# Designing an antibody Fv against nitrate reductase

The target is nitrate reductase from Diacronema lutheri, possibly a single domain of it.

Target sequence (residues carry no prefix): MIQLGKANGAARAELARVRDAVEAKLPASGEWADVAVMVNQIECKEPGCAPIETVISLLVIGAPRKAKVFKPVAEVTEADVDAVVLELLRIGAPAS

Starting Fv (H: for heavy and L: for light, each chain numbered sequentially): VH: DVQLQESGPGLVKPSQSLSLTCSVTGYSTNTGNTWNWIRQFPGNKLEWMGYIRSNGNTYYNPSLKNRVSITRDTSKNQFFLKLNSVTAEDTARYYCTRIKRGFDYWGQGTLVTVSA VL: DIVMTQSQKFMSTSVGDRVSITCKASQNVFDFLAWYQQKPGQSPKLLIYSASFRHTGVPDRFTGSGSGTDFTLTINNMKSEDLADYFCQQNFKRPLTFGAGTKLELK

Here is the predicted structure of the unmutated complex.
């Protein structure tokens, strides 16, 4: 039996690490502090991008918000998380 | 219409644990808010102690050095504070509250004195 | 931790005056800033949320302004019932932190 669950378990641990890091950095006000966070890896289908990307979603009812980090989840850094949080909240994002 | 009420012992001896209950009426504690404890020291300094989320995750002020735990009982519409290893410096008025865009509902507060 | 500084601990004022209370955050908190009023023997009451929005039931003589690190609570046409302690509080980053308060007194 091949231990595919063990490889998936390592990936699940990294997804959970990034989810928890995002959750801890959401603003503490009530409209953000209890918002569910989802983290997924996806294949990028567009030319010129990395083949594996991390997608971070805030599950706001009726208006989910998403941001991408162009790296596998294992490579996502704390600086990446900081930038993603500001993007998801529409804070400090370049206007253009 | 929403009311929060703190209850628990008003006197606790040093090195023991402080335990408080917040009873909530007019609003369900299992809906999408965080439920918080804040204390106010003599001299009026306010300190956020922590909160519990709907998913059960808790966030605590690092100043409390892991002495604090916050739990809830949704069937009774209550949440709880436990503070371990108290000293006289933990003497304060303890509030339960919820936050939306700010702390919009506060309990009346309960005075806890830590004295031998 | 984000330190919230209210540099004036006491302010003397008169009924009818315009009073401005300041609050400075040690780091950018954007507009995640609230103001509270506390009278003796009472719990704090929310006045202003998101830096500039009045909470329900707060008289329009109370206004909040500022963003980022520098914030002001202004009371236009000061009334005797406005004598209280005033606290700012940031809710951007954990731990949530309060200013030390400004006590408003009559001259």
């Amino acid at each position: 039996m091949i231990q595919l669950g063990k490889a998936n378990g390592a990936a699940r641990a990294e997804l959970a690490r990034v989810r928890d890091a995002v959750e801890a950095k959401l603003p503490a006000s009530g409209e953000w502090a209890d918002v569910a966070v989802m983290v997924n890896q996806i294949e990028c289908k567009e030319p010129g991008c990395a083949p594996i990307e991390t997608v971070i979603s805030l599950l706001v009812i009726g208006a989910p918000r998403k941001a991408k980090v162009f790296k596998p989840v294992a490579e996502v850094t704390e600086a990446d998380v900081d930038a993603v949080v500001l993007e998801l909240l529409r804070i400090g994002a370049p206007a253009s | 219409d929403v009311q929060l009420q703190e209850s628990g012992p008003g006197l606790v001896k040093p090195s023991q644990s402080l335990s408080l209950t917040c009873s909530v009426t007019g609003y369900s504690t299992n809906t999408g808010n965080t439920w918080n404890w804040i204390r106010q020291f003599p001299g009026n300094k306010l300190e956020w102690m922590g909160y519990i989320r709907s998913n059960g995750n808790t966030y605590y002020n690092p100043s409390l050095k892991n002495r604090v735990s916050i739990t809830r009982d949704t069937s009774k519409n209550q949440f709880f504070l436990k503070l371990n290893s108290v000293t006289a410096e933990d003497t304060a008025r303890y509030y339960c509250t919820r936050i939306k865009r700010g702390f919009d509902y506060w309990g009346q507060g309960t005075l806890v004195t830590v004295s031998a | 931790d984000i330190v919230m500084t209210q540099s004036q601990k006491f302010m003397s004022t008169s009924v009818g005056d315009r009073v401005s209370i300041t609050c400075k955050a040690s780091q950018n908190v954007f507009d995640f800033l609230a103001w509270y009023q506390q009278k003796p023997g009472q719990s704090p009451k929310l006045l202003i949320y998101s830096a500039s929005f009045r909470h329900t039931g707060v008289p329009d003589r109370f206004t909040g302004s500022g963003s980022g690190t520098d914030f002001t609570l202004t009371i236009n046409n000061m009334k005797s019932e406005d004598l209280a302690d005033y606290f700012c509080q940031q809710n951007f980053k954990r731990p949530l932190t309060f200013g030390a308060g400004t006590k408003l007194e009559l001259k």

Every structure and binding outcome here comes from computational prediction rather than measurement.

## The light-chain aromatics and CDR-H2

Imagine a variant that differs from the starting design only by L:F32Y, in CDR-L1, where the phenylalanine rests against target P27, S29, W32 and I91. How does its affinity compare?

Result: Predicted affinity is roughly unchanged, so the starting design remains the running best. The tyrosine keeps the first three contacts and adds a hydrogen bond to W32, but loses I91. Packing also lapses between H:Y59 and E23 and between L:N91 and A28, so gains and losses may cancel.

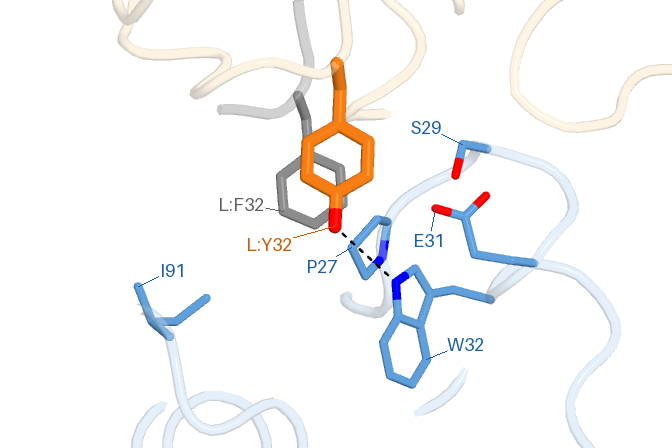
L:F32Y beside target P27, S29, E31, W32 and I91, with the old side chain gray, the new one orange and the target residues blue. The close-ups each come from a single predicted structure, whose polar contacts are dashed; the text counts only contacts that most of the models share.

Does H:I99F + L:F92P make the Fv a weaker binder? H:I99 in CDR-H3 only grazes target A28, S29 and G30, while L:F92 in CDR-L3 lies against P27.

Result: Yes, it is predicted to be far weaker, and no reliable bound arrangement emerges. Proline removes an aromatic contact and may distort CDR-L3, while phenylalanine may crowd the target loop. Either mutation could be responsible.

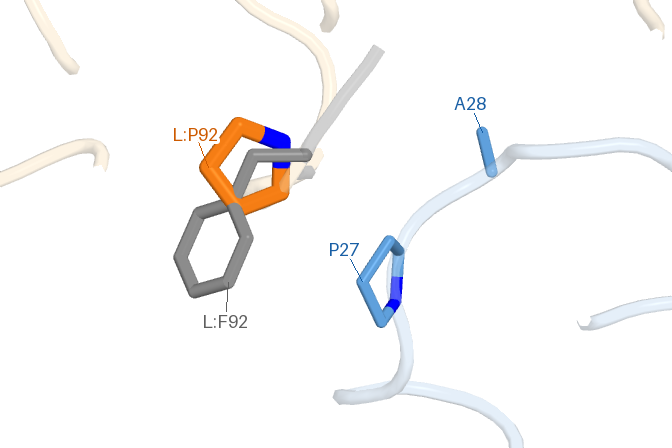
L:F92P beside target P27 and A28.

Is H:R53N likely to gain or lose affinity? This CDR-H2 arginine lies against target E23 and D34, forms salt bridges with both, and hydrogen-bonds to the backbone of A33, D34 and V35.

Result: It is expected to lose affinity. The asparagine makes only a hydrogen bond to D34, and the Fv shifts on the target. H:Y51 picks up S29 and the A28 backbone, and H:K100 meets E31, but H:T34 leaves A33, H:N57 loses its bond to E23, and the H:S54 backbone loses its bond to D34. A short, neutral side chain probably cannot span the two acidic residues as arginine does.

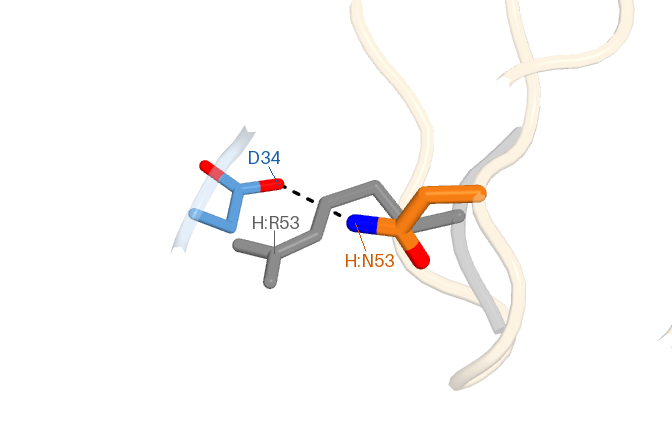
H:R53N beside target D34, with the old binder laid onto the new pose.

How does a variant carrying H:Y59I + L:F32Y compare with the running best? H:Y59 in CDR-H2 hydrogen-bonds to target E23 and leans on E23 and A24, while L:F32 touches P27, S29, W32 and I91.

Result: Its predicted affinity is higher, and it becomes the running best. H:I59 sits against A24, and L:Y32 contacts P27 and W32, with a hydrogen bond to the latter. H:R53 gives up its bond to the D34 backbone, and L:N91 its packing against A28. Since L:F32Y alone changes little, the gain seems to need H:Y59I, by itself or in partnership. A compact, nonpolar side chain may suit the helix surface at A24.

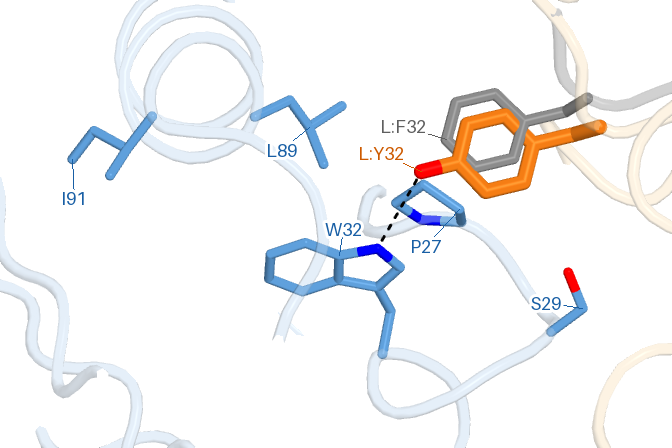
L:F32Y beside target P27, S29, W32, L89 and I91.

## CDR-L3 and the target's acidic pair

Does L:Y32T + L:L96I weaken binding? L:Y32 contacts target P27 and W32 and hydrogen-bonds to W32, while L:L96 in CDR-L3 rests on A28.

Result: Yes, modelled binding is much weaker, and the Fv cannot be placed with confidence. Threonine is probably too short to replace the aromatic ring, and isoleucine branches closer to the backbone than leucine, which may spoil the fit at A28. The variant does not separate these effects.

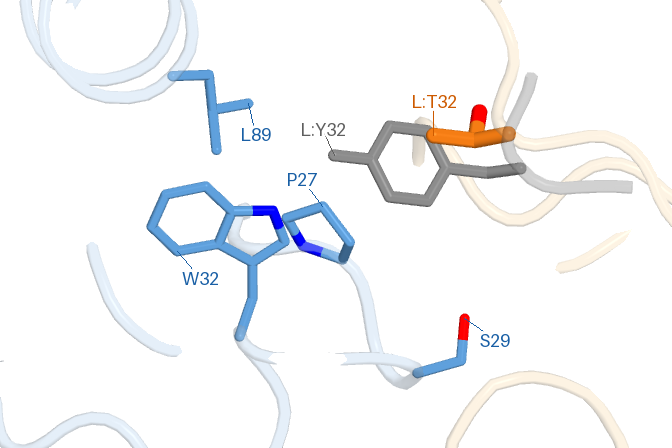
L:Y32T beside target P27, S29, W32 and L89.

Should H:N33Q + L:R94S gain or lose affinity? H:N33 in CDR-H1 only brushes target D34. L:R94 in CDR-L3 hydrogen-bonds to the backbone of E23, A24 and L26 and lies along A24 and A28.

Result: A large loss is predicted, with no dependable model of the complex. Arginine can donate hydrogen bonds to the carbonyls exposed where a helix ends, and serine likely cannot reach them. That is a plausible cause, though H:N33Q may contribute too.

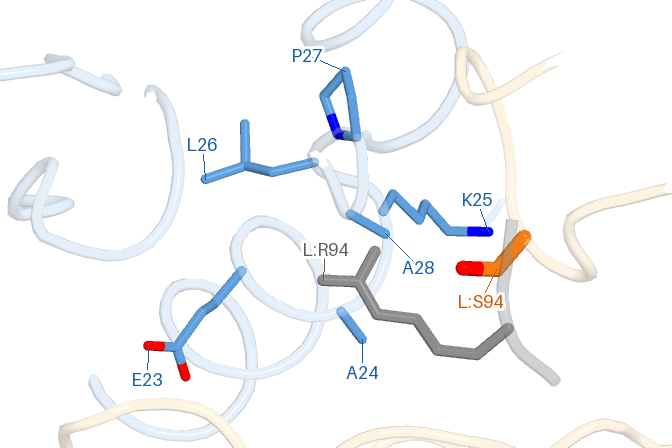
L:R94S beside the target stretch from E23 to A28.

Suppose the only change to the running best is H:R53E. The arginine forms salt bridges with target E23 and D34 and hydrogen bonds with the backbone of A33 and V35. How does affinity compare?

Result: Computed affinity is far lower, and the binding mode is left uncertain. Glutamate would put a negative charge between two carboxylates, and its side chain cannot replace the hydrogen bonds that arginine donates. Both effects probably hurt.

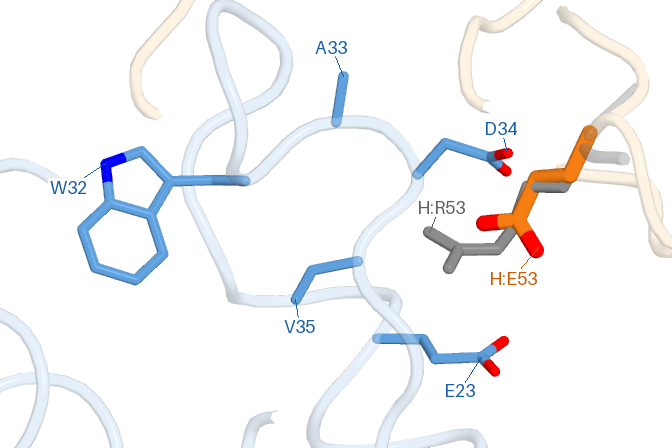
H:R53E beside target E23, W32, A33, D34 and V35, with the variant laid onto the earlier design's pose.

Is the Fv a weaker binder with L:N91K? This CDR-L3 asparagine shares a backbone-to-backbone hydrogen bond with target A28, and both touches and hydrogen-bonds to S29.

Result: Yes, far weaker in the prediction, which yields no trustworthy placement. The target loop comes very close here, so there is probably little room for a long lysine or for water around its charge.

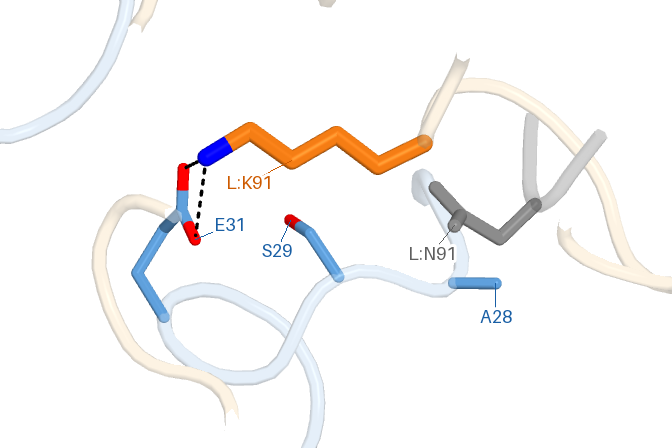
L:N91K beside target A28, S29 and E31.

Is affinity likely to rise or fall with H:R53Y + L:R94K? H:R53 pairs with target E23 and D34 and bonds to the A33 and V35 backbone. L:R94 bonds to the E23, A24 and L26 backbone and touches A24 and A28.

Result: It is expected to fall sharply, and no convincing complex is found. Tyrosine lacks the positive charge that suits the acidic pair. Lysine keeps its site's charge but lacks the flat guanidinium group that can engage several carbonyls together. Either loss, or both, could explain the drop.

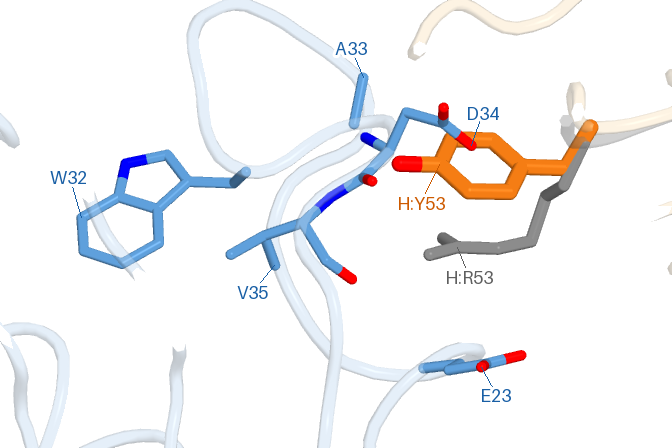
H:R53Y beside target E23, W32, A33, D34 and V35, with the variant laid onto the earlier design's pose.

## CDR-H1 and the light-chain loops

Picture the running best with only H:N33H added, at a CDR-H1 position that makes glancing contact with target D34. How does its affinity compare?

Result: Modelled affinity is higher, and this variant becomes the running best. The histidine also only skims D34, and H:R53 loses its bond to the A33 backbone. The contacts do not explain the gain.

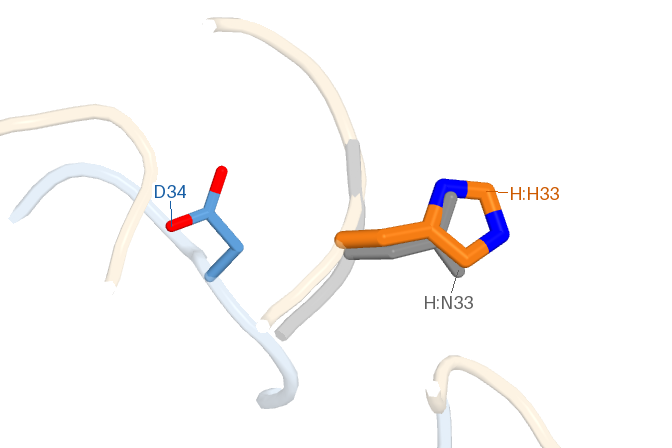
H:N33H beside target D34.

Does L:N91S make binding weaker? The asparagine's backbone hydrogen-bonds to that of target A28, and the residue also touches and hydrogen-bonds to S29.

Result: No, binding is predicted to be stronger, and the mutation joins the running best. Serine keeps both hydrogen bonds and now nestles against A28 instead of S29. Taken with the lysine variant, this suggests a tight space that suits a small polar side chain.

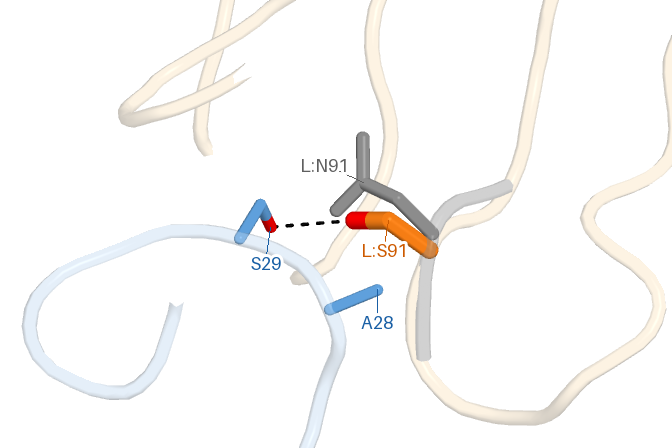
L:N91S beside target A28 and S29.

Is L:L96Y, which replaces the CDR-L3 leucine resting on target A28, likely to gain or lose affinity?

Result: It is predicted to lose a great deal, and its position on the target is unresolved. Tyrosine is larger and more polar than leucine, and may keep the loop around A28 from seating against the light chain.

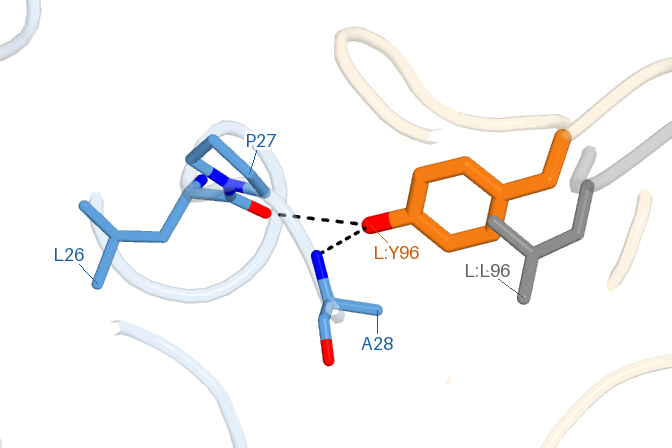
L:L96Y beside target L26, P27 and A28.

How does affinity compare if the sole mutation is L:F30K? This CDR-L1 phenylalanine touches target L86 and I91 in the starting design, but has no consistent target contact in the running best.

Result: Predicted affinity is comparable, and the running best keeps L:F30. The lysine only grazes L89. The position seems to lie at the rim, where a charge can stay in water at little cost.

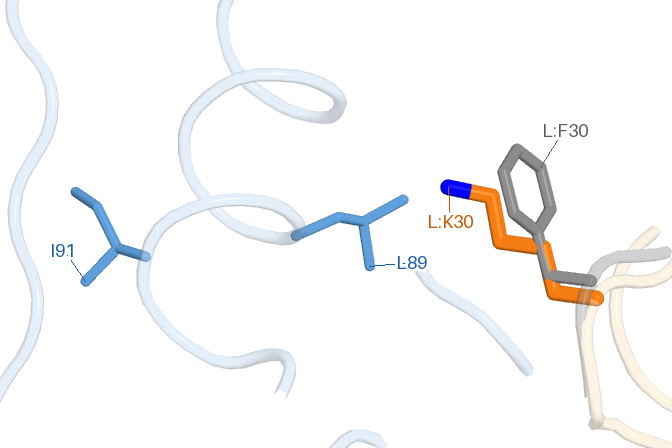
L:F30K beside target L89 and I91.

## CDR-H2 around target D34

Does H:R53D weaken the binder? In the running best, the arginine lies against target E23 and D34, forms a salt bridge with E23 and hydrogen-bonds to the V35 backbone.

Result: Yes, computed binding is far weaker, with no reliable docked structure. Like glutamate, aspartate probably repels the acidic pair. Neutral asparagine, of similar size, costs less in the starting design, which suggests that a negative charge adds to the penalty for losing arginine.

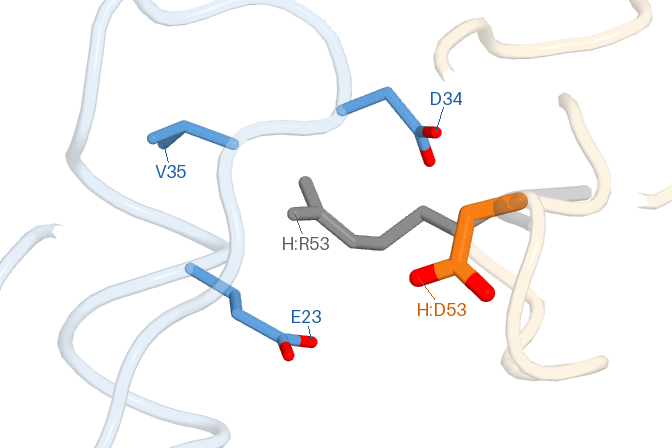
H:R53D beside target E23, D34 and V35, with the variant laid onto the earlier design's pose.

Should affinity rise or fall with H:S54G? This CDR-H2 serine hydrogen-bonds to target D34 through both its backbone and its side chain.

Result: It is expected to fall, so the serine stays. Glycine makes no lasting target contact, and the H:G32 backbone also loses its bond to D34, although H:R53 regains one to the A33 backbone. Removing the hydroxyl and loosening the loop probably disrupts the group of donors around D34.

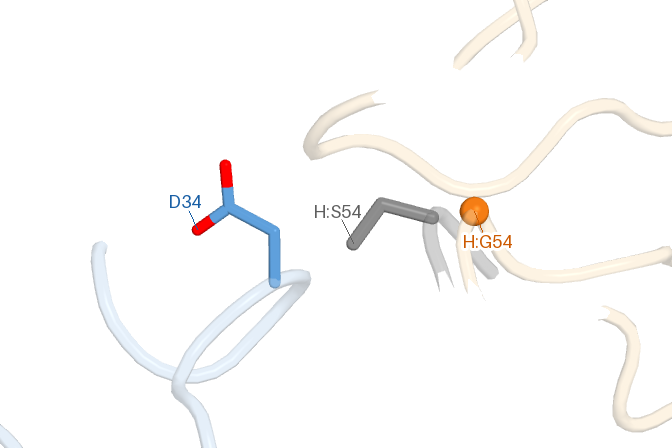
H:S54G beside target D34.

## The interface as a whole

The overall best design carries H:N33H + H:Y59I + L:F32Y + L:N91S. It is predicted to bind far better than the starting design, and its interface is modelled with confidence.

Final Fv: VH: DVQLQESGPGLVKPSQSLSLTCSVTGYSTNTGHTWNWIRQFPGNKLEWMGYIRSNGNTIYNPSLKNRVSITRDTSKNQFFLKLNSVTAEDTARYYCTRIKRGFDYWGQGTLVTVSA VL: DIVMTQSQKFMSTSVGDRVSITCKASQNVFDYLAWYQQKPGQSPKLLIYSASFRHTGVPDRFTGSGSGTDFTLTINNMKSEDLADYFCQQSFKRPLTFGAGTKLELK

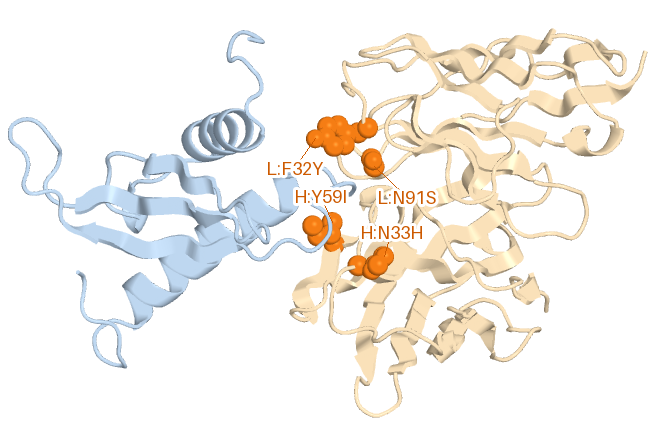
The whole final complex, with the target pale blue, the binder pale orange and the side chains that differ from the start as orange spheres.

What does this target want from a binder?

At the target's acidic pair, E23 and D34, the predictions favor a long, positive side chain surrounded by hydrogen-bond donors. H:R53 touches both residues, H:N55 and H:N57 bond to E23, and H:S54 and the H:G32 backbone bond to D34. Nearby, histidine is preferred to asparagine at H:33, for reasons the contacts leave open.

Along the helix end and loop from target A24 to W32, they favor a close fit and hydrogen bonds to the backbone. L:R94 reaches the helix end, small polar L:S91 and aliphatic L:L96 meet A28, and the H:K100 backbone pairs with that of G30. The aromatic L:Y32 and L:F92 cover P27, and nonpolar H:I59 against A24 is favored in combination with L:Y32.

The predictions argue against replacing H:R53, above all with an acidic residue, and against glycine at H:54, lysine at L:91 or tyrosine at L:96. Keeping the rings at L:32 and L:92 and the arginine at L:94 also looks prudent, though that evidence comes only from paired mutations. The rim position L:30 appears freer, accepting phenylalanine or lysine with little change in predicted affinity.